# Reworking a Nanobody Interface on an NTF2 Family Protein

The target was a nuclear transport factor 2 (NTF2) family protein from *Pseudomonas*, and the binder was a nanobody. Both chains are numbered sequentially from their first residue.

Target sequence: MTLKEQIQAVEDALAAAMSKKNSAEIASLYAVDARLMPHGVPTLSGRTAIQGFFDQAFNMGIVGGKFTALEVEGTDDEASEIGSFELFVETSPGIRGTAEKGRYFVMWKRVEGQWLLFRDIINSDENSN

Starting nanobody sequence: EVQLVESGGGVVQPGGSLRLSCAASGSTSRFVGAAWYRQAPGKQRELVALILLNGSTESADSVKGRFTISRVNAKDTVYLQMNSLRPEDTALYYCYMNDGRIFRFKDYWGQGTLVTVSS

Here is the predicted structure of the unmutated complex.
């Protein structure tokens, strides 16, 4: 598998965990000292803060996401990614619509053979609906 | 600029009813989450009821069976029907809405409408 395919596989695991609303599983894809940096909120440091962020997302009605690696560069143990995202809400029972979309930059590190998100900065598009 | 405007507060006797309204102005975007919060003097603000875009609702245990939240998505309007009012429901009631974005967080709060339940 190429480096990009390896990173995309973890992004797909993230999307799967979101579809299950499993915030602990989401947080486990981040490094223990990871930082998640959404717009307009303080930096979320560590797995506990990141898990809480996704718990809140599900309480607000997020039901899934899609994360697409566009560019990936790196070595066997460190990588950078430019990607795009889309988050979904239920607009009526069983019907999904886009809640938010945009782009992100992630620094990755490989720990004990697993690629983990290390630094995650997100830029949402202004017109996400 | 989005503004939330509450109305319908007032003075009512125990056992009475009120209907609160909240209208959003300055936006045609559909809000995903909407809620009512309340704050009594000397107490922390608490969630009263919430409603999601798909129609799902939740209410605080203290108001279940008495208060009903509803929404009219086409008008960005949220209502709280309050029945069987008690003196402990006396509080400033705040409307809350969000547009469902979590990576570009933005929420909106009204200024509050006062509900007084007294004999």
């Amino acid at each position: 598998m190429t480096l990009k395919e390896q990173i995309q596989a973890v992004e797909d695991a993230l999307a799967a965990a979101m579809s299950k609303k499993n915030s602990a599983e989401i947080a486990s894809l981040y490094a223990v000292d990871a930082r998640l940096m959404p717009h307009g909120v303080p930096t979320l440091s560590g797995r506990t803060a990141i898990q809480g962020f996704f718990d809140q997302a599900f309480n607000m009605g997020i039901v899934g996401g899609k994360f697409t690696a566009l560019e990936v560069e790196g070595t066997d143990d460190e990588a950078s990614e430019i990607g795009s995202f889309e988050l979904f809400v239920e607009t009526s029972p069983g019907i999904r619509g886009t809640a938010e979309k945009g782009r992100y930059f992630v620094m990755w590190k490989r720990v004990e053979g697993q690629w983990l998100l290390f630094r995650d900065i997100i830029n949402s598009d202004e017109n996400s609906n | 600029e989005v503004q939330l405007v509450e109305s319908g507060g007032g003075v009512v006797q125990p056992g009475g009813s009120l209907r609160l309204s909240c209208a959003a102005s300055g936006s045609t975007s559909r809000f995903v989450g909407a809620a009512w919060y309340r704050q009594a003097p000397g107490k922390q603000r608490e969630l009263v009821a919430l409603i999601l875009l798909n129609g799902s609702t939740e209410s605080a245990d203290s108001v279940k069976g008495r208060f009903t939240i509803s929404r009219v998505n086409a008008k960005d309007t949220v209502y709280l029907q309050m029945n069987s009012l008690r003196p402990e429901d006396t509080a400033l009631y705040y409307c809350y809405m969000n547009d469902g974005r979590i990576f570009r967080f933005k929420d909106y709060w009204g200024q509050g409408t006062l509900v007084t339940v007294s004999s």

The structures and the changes in binding described here were all computed with a structure prediction model; nothing was measured in a laboratory. In each trial, "the parent sequence" means the best design up to that point.

## The third loop

Trial 1 combined N98I + G100I + R101N + F103V in CDR3. Predicted affinity went down, and by a wide margin, so the parent sequence was kept. In the parent, the binder's Phe103 sat among target residues Phe53, Phe54, Phe85, Leu87 and Ile122, and its backbone hydrogen-bonded to His39 and Glu100. Asn98 packed against Met60, Arg101 lay along Glu100, and Gly100 made only slight contact. The variant gave no reliable model of the new contacts. Valine is smaller than phenylalanine and has no ring, so it probably filled the pocket poorly, though four changes came together.

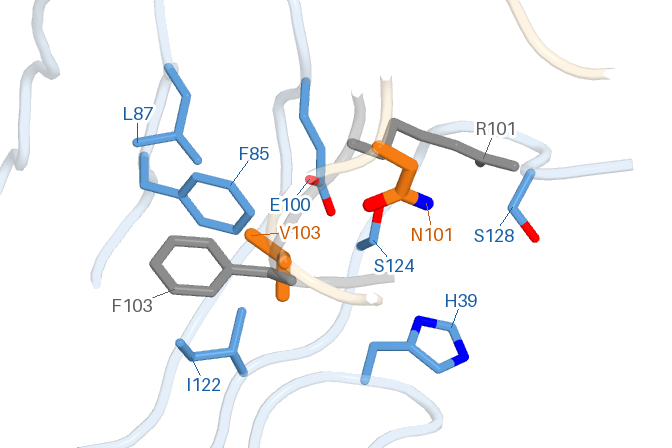
Substitutions F103V and R101N, with the old side chains in gray, the new ones in orange and target residues including Phe85, Leu87, Glu100 and Ile122 in blue. These views use one predicted model apiece and draw its polar contacts as dashes; a bond that most other predictions lack is treated as absent in the text.

Trial 2 tested R30H + N98T + F105T. Binding was predicted to deteriorate plainly against the parent sequence, which stayed in place. In CDR1, Arg30 had only brushed the target's Thr91, and His30 made no lasting contact. Thr98 kept just a trace of Asn98's packing on Met60, and the binder's Ile102 lost its own contact with that methionine. Residue 105 remained marginal, near His39 and now Val41. The thinner cover over Met60 may have contributed.

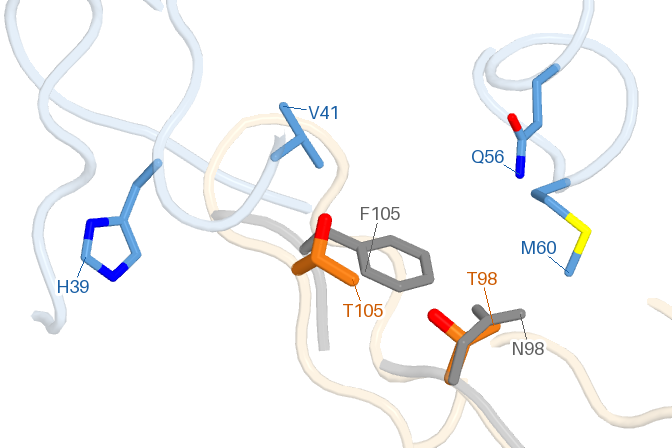
Substitutions F105T and N98T, drawn with target residues His39, Val41, Gln56 and Met60.

Trial 3 brought together L53A + R101L + R104K. Against the parent sequence, the predicted advantage lay heavily with the parent, which was retained. Leu53, in CDR2, had packed on the target's Thr91, and Arg101 on Glu100. Arg104 had touched His39 and Ser124, formed a salt bridge with Glu126, and hydrogen-bonded to Glu100 through its backbone. The new contacts could not be modelled with confidence. Leucine at 101 carries no positive charge to set beside Glu100, which is one plausible part of the loss.

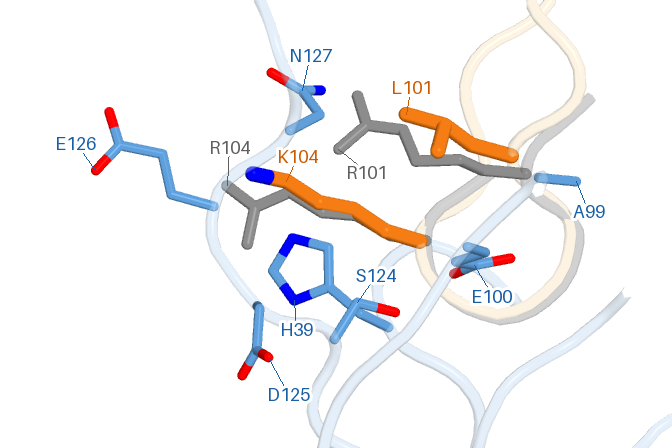
Substitutions R104K and R101L, drawn with target residues including His39, Glu100, Ser124 and Glu126.

## Across all three loops

Trial 4 joined G33Y + N54S + R104S. The model predicted a clear gain in affinity, and all three substitutions were carried forward into a new parent sequence. Gly33 had made no steady contact, whereas Tyr33 packed on the target's Asn59 and Met60. Ser54 still packed on Glu90 but gave up Asn54's hydrogen bond to it and its contact with Ser92. Ser104 lost the salt bridge to Glu126 and the packing on His39, yet kept its backbone hydrogen bond to Glu100 and its contact with Ser124. Elsewhere, the backbone of Phe105 gained a hydrogen bond with that of His39, while Ile102 let go of Met60. The new aromatic surface at 33 is a likely contributor, but the trial did not isolate it.

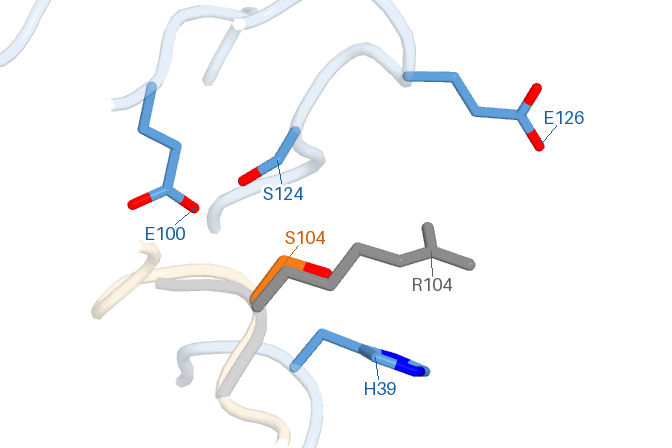
Substitution R104S, drawn with target residues His39, Glu100, Ser124 and Glu126.

Trial 5 introduced T28V + R30N + L52T + F103P. As a result, predicted affinity decreased greatly, and the parent sequence stood. Thr28 and Arg30 had made only slight contacts, with the target's Asn129 and Thr91, while Leu52 had packed on Gly61 and Phe103 had occupied its hydrophobic pocket. No dependable pose emerged for the replacements. Proline is smaller than phenylalanine and not aromatic, so a poorly filled pocket is again a reasonable inference.

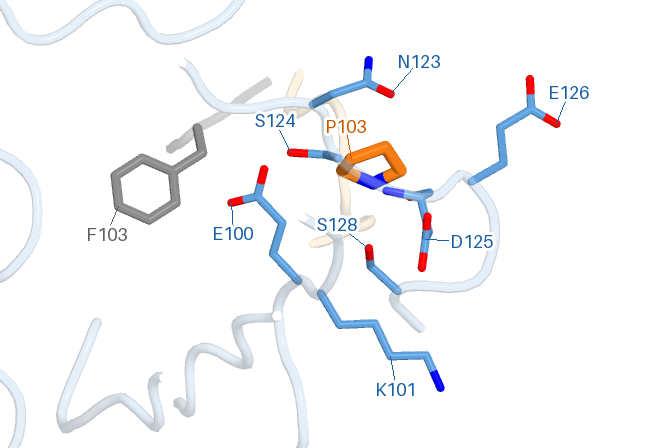
Substitution F103P, laid onto the earlier design's pose, with target residues including Glu100, Ser124 and Asp125.

Trial 6 paired L53M + G100K with F103L + S104K. The variant was predicted to bind the target much more loosely than the parent sequence, which was kept. The positions affected were Leu53 on Thr91, Gly100 near Ile62, Ala99 and Glu100, Phe103 in its pocket, and Ser104 beside Ser124 with a backbone hydrogen bond to Glu100. The replacement contacts were too uncertain to read. Leucine is hydrophobic but lacks a ring, which suggests that greasiness alone may not be enough at 103.

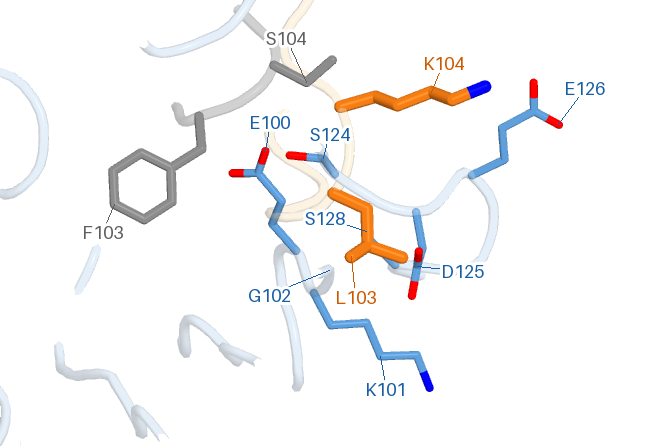
Substitutions F103L and S104K, laid onto the earlier design's pose, with target residues including Glu100, Ser124 and Glu126.

Trial 7 examined S29I + E58K + F105L. Predicted affinity was about level with the parent sequence, which was left unchanged. Binder residues 29 and 58 made no steady contact before or after. Leu105 preserved the backbone hydrogen bond with His39 and the packing on Val41, but not Phe105's contact with Met60. Leucine is also hydrophobic, which may explain why the exchange cost so little.

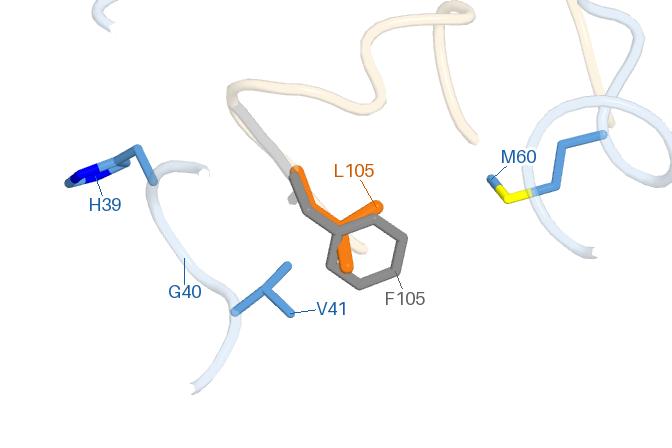
Substitution F105L, drawn with target residues His39, Gly40, Val41 and Met60.

Trial 8 consisted of L53N + N98W + R101N. Predicted binding deteriorated severely relative to the parent sequence, and none of the three was adopted. By this stage the side chain of Arg101 packed on Glu100 and hydrogen-bonded to both the backbone of Asp125 and Ser128. Leu53 packed on Thr91, and Asn98 on Met60. The variant's contacts could not be placed reliably. Asparagine is shorter than arginine and uncharged, so it probably suited the acidic Glu100 less well.

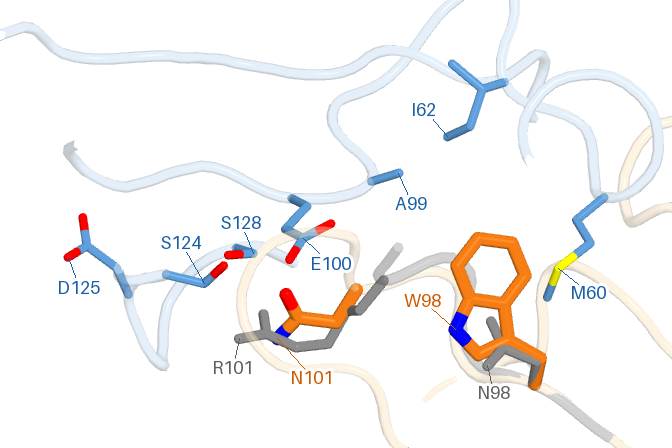
Substitutions R101N and N98W, laid onto the earlier design's pose, with target residues including Met60, Glu100, Asp125 and Ser128.

## The first loop and its neighbors

Trial 9 put V32L + Y33W + S54N into the parent sequence. The predicted advantage went plainly to the parent, which was retained. Val32 had packed on the target's Val89, but Leu32 only grazed Ala99. Trp33 held Met60 and lost Asn59. Asn54 recovered the hydrogen bond to Glu90 and the contact with Ser92. Ile102 regained Met60, but Asn98 and Phe105 both lost it, and Leu52 lost Gly61. Leucine's extra bulk may have suited position 32 less well than valine, and the added polar contact at 54 did not make up the difference.

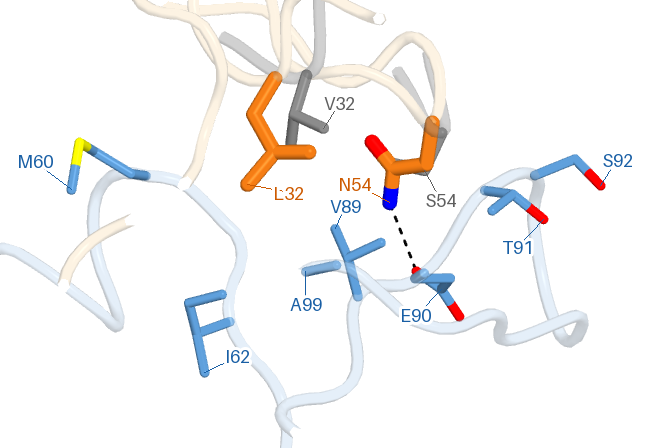
Substitutions S54N and V32L, drawn with target residues including Val89, Glu90, Ser92 and Ala99.

Trial 10 assembled R30Q + Y33F + G100P. The model predicted a large loss in affinity, and the parent sequence remained. Gln30 lost the slight contact with Thr91. Phe33 still covered Met60 but no longer packed on Asn59. Pro100 packed on Ala99 and Tyr96 reached Met60, while Phe105 lost its backbone hydrogen bond with His39. Phenylalanine lacks tyrosine's polar hydroxyl, which may matter beside Asn59, but these contacts do not fully explain so large a drop.

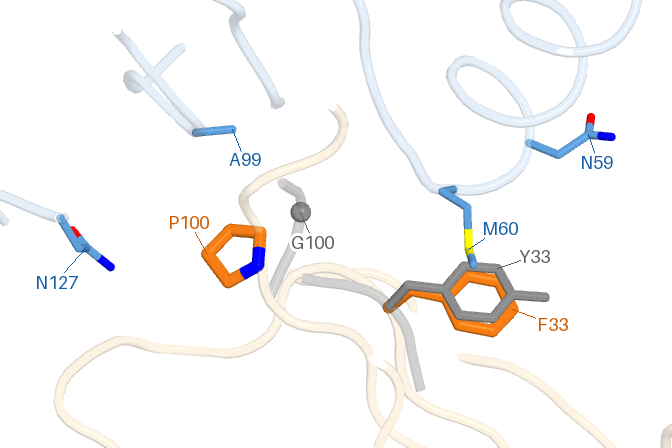
Substitutions Y33F and G100P, drawn with target residues Asn59, Met60, Ala99 and Asn127.

Trial 11 changed V32N + Y33D + L52I + G100T. As a result, predicted affinity decreased sharply, and the parent sequence was kept. Before the change, Val32 packed on Val89, Tyr33 on Asn59 and Met60, and Leu52 on Gly61, with Gly100 close to Ile62, Ala99 and Glu100. Afterwards no trustworthy contacts could be assigned. Polar asparagine and charged aspartate were probably poor partners for the hydrophobic Val89 and Met60.

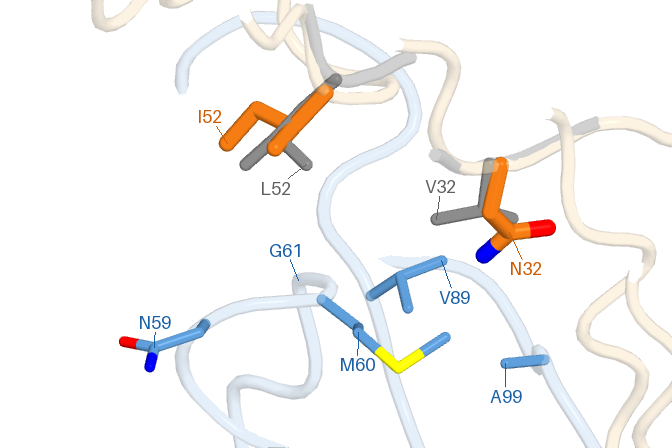
Substitutions L52I and V32N, laid onto the earlier design's pose, with target residues including Gly61, Val89 and Ala99.

Trial 12 made the changes S29Y + L52P + Y96W. The design was predicted to hold the target far more loosely, so the parent sequence stood. Tyr29 gained a side-chain hydrogen bond to the backbone of Ala99. Pro52, however, lost Gly61, and Trp96 lost a faint contact with Met60. Val32 came away from Val89, and Asn98 and Phe105 from Met60, although Ile102 returned to Met60. The lost packing probably outweighed the single new hydrogen bond.

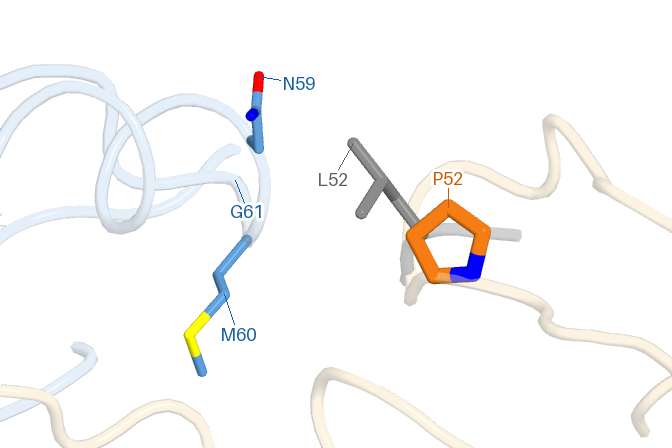
Substitution L52P, drawn with target residues Asn59, Met60 and Gly61.

## From the hydrophobic pocket to residue 105

Trial 13 applied R101K + I102F + F103Y. Predicted affinity went down clearly, and the parent sequence was retained. Lys101 still packed on Glu100 but exchanged its hydrogen bonds to Ser128 and the backbone of Asp125 for one to Asn129. Phe102 kept Phe53, Ala57 and Ile62, lost Leu87 and touched Gln56. Tyr103 kept every listed contact of Phe103, and Ser104 added a hydrogen bond to Glu100. Tyrosine's hydroxyl brings polarity to a hydrophobic pocket, which may have carried a cost that the contacts do not show.

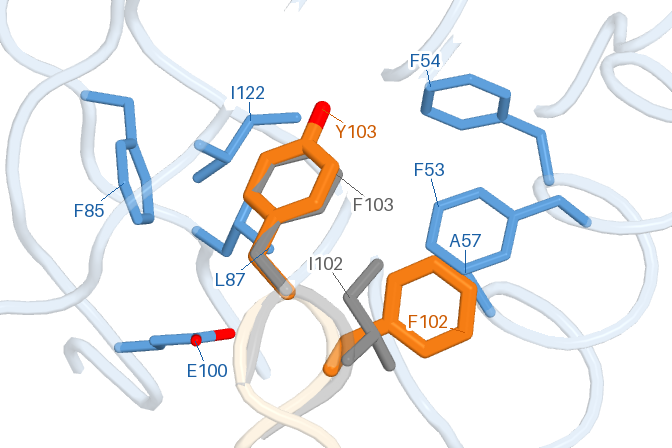
Substitutions F103Y and I102F, drawn with target residues including Phe53, Phe85, Leu87 and Ile122.

Trial 14 used S29Y + L53W + Y96K. Binding was predicted to be plainly worse than the parent sequence's, and the parent was kept. Tyr29, like Ser29, made no steady contact. Trp53 kept Thr91 and added Val89, while Lys96 lost Tyr96's light touch on Met60. The contacts do not account for the result: the larger side chain at 53 gained packing, yet the design as a whole fared worse.

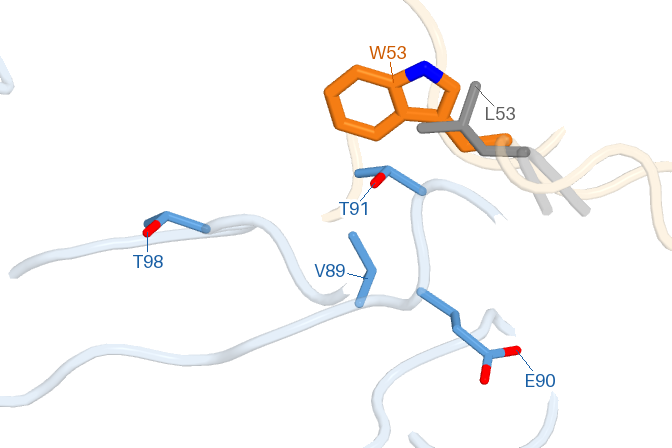
Substitution L53W, drawn with target residues Val89, Glu90, Thr91 and Thr98.

Trial 15 set T28S + S54T + F105T against the parent sequence. The comparison favored the parent, by a plain predicted margin, and it stayed. Ser28 lost a slight contact with Asn129. Thr54 kept Glu90 and added Ser92, and Phe103 gained Pro38. Thr105, however, lost the backbone hydrogen bond with His39 and the packing on Val41 and Met60. Threonine is smaller and more polar than phenylalanine, so it was probably a weak substitute there.

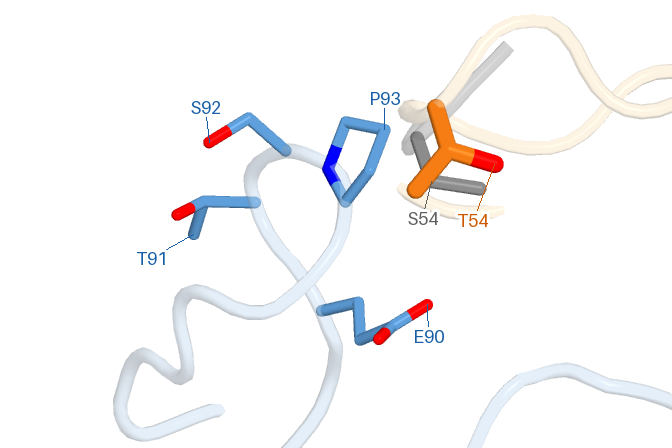
Substitution S54T, drawn with target residues Glu90, Thr91, Ser92 and Pro93.

Trial 16 installed Y33R + Y96S + R101N + F105Y. The model predicted a heavy loss in affinity, and the parent sequence was unchanged. Arg33 kept Met60 but lost Asn59, and Ser96 lost its predecessor's faint contact with Met60. Asn101 still packed on Glu100, without the hydrogen bonds to Ser128 and the backbone of Asp125. Tyr105 held Met60 but lost Val41 and the backbone hydrogen bond with His39, while Ile102 gained Met60. Losing arginine's charge and reach at 101 probably contributed.

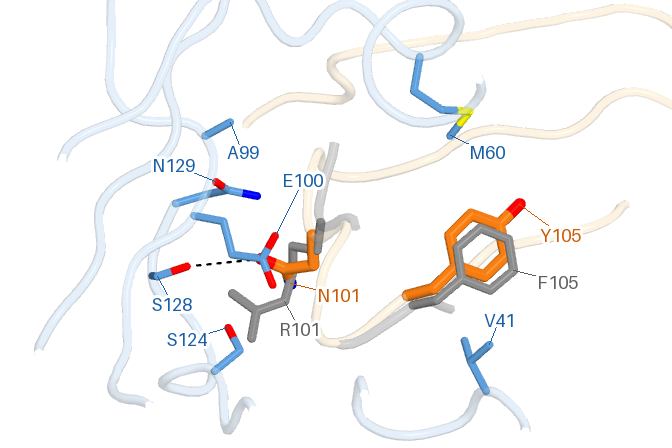
Substitutions R101N and F105Y, drawn with target residues including Val41, Met60, Glu100 and Ser128.

Trial 17 merged T28D + A34S + D99N + F105L. Predicted affinity increased clearly, and all four substitutions were carried forward. Asp28 lost the slight contact with Asn129, and positions 34 and 99 touched nothing steadily before or after. Leu105 packed on Met60 but lost Val41 and the backbone hydrogen bond with His39. Ile102 also reached Met60, Ser104 gained a hydrogen bond to Glu100, and Asn98 lost Met60. The contacts do not single out a cause. F105L had been about neutral in other company in trial 7, so it cannot be given the credit alone.

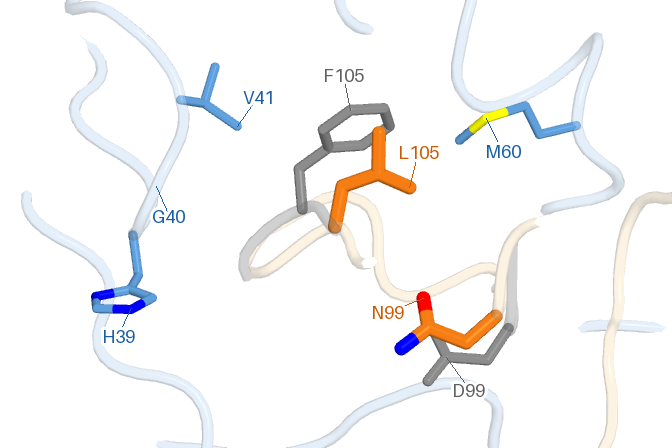
Substitutions F105L and D99N, drawn with target residues His39, Gly40, Val41 and Met60.

## The final design

The design from trial 17 was the overall best, with a predicted affinity far better than the starting sequence's. It carried G33Y + N54S + R104S from trial 4 and T28D + A34S + D99N + F105L from trial 17.

Final nanobody sequence: EVQLVESGGGVVQPGGSLRLSCAASGSDSRFVYSAWYRQAPGKQRELVALILLSGSTESADSVKGRFTISRVNAKDTVYLQMNSLRPEDTALYYCYMNNGRIFSLKDYWGQGTLVTVSS

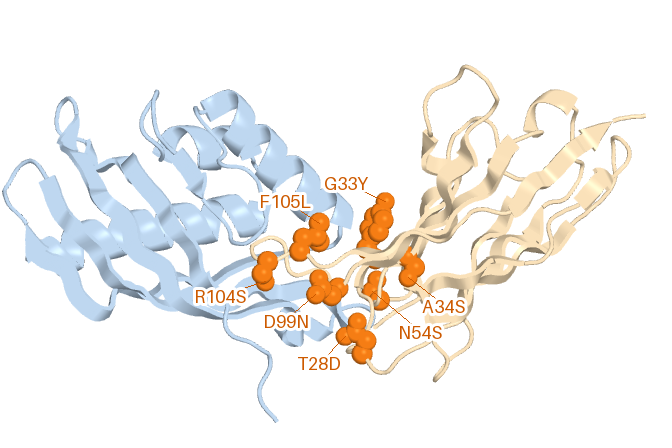
The whole final complex, with the target in pale blue, the binder in pale orange and the side chains that differ from the start shown as orange spheres.

## What this target wants from a binder

The predictions favor a hydrophobic CDR3 anchor. Phe103 fills the pocket formed by the target's Phe53, Phe54, Phe85, Leu87 and Ile122. Valine, proline, leucine and tyrosine all appeared there in designs that fared worse, though always alongside other changes. Ile102 beside it covers Phe53, Ala57, Met60, Ile62 and Leu87; its one replacement, phenylalanine, also came in a weaker set.

Next to this anchor, position 101 favors arginine, whose positive charge suits Glu100 and whose side chain hydrogen-bonds to the backbone of Asp125. Leucine, asparagine and lysine each appeared only in poorer designs. Charge was not a general remedy, however. At 104, serine replaced arginine in an improved design despite losing a salt bridge, and both sets containing lysine there did much worse.

Around Met60, tyrosine is favored at 33 and a hydrophobic residue at 105. Leucine at 105 was neutral in one set and part of a gain in another, whereas threonine and tyrosine appeared only in losing sets. In CDR1 and CDR2, Val32, Leu52 and Leu53 supply modest packing on Val89, Gly61 and Thr91, and no replacement tried at these positions came with a gain. Small, polar Ser54 serves beside Glu90 and Ser92.

The predictions advise against shrinking or adding polarity at 103, removing the charge at 101, and placing lysine at 104. They also give no support for replacing Gly100, since isoleucine, lysine, proline and threonine all came with large losses. Nor is an extra contact a sure gain, as several weaker designs had added one. Because every trial changed several residues at once, these preferences are best tested next as single substitutions.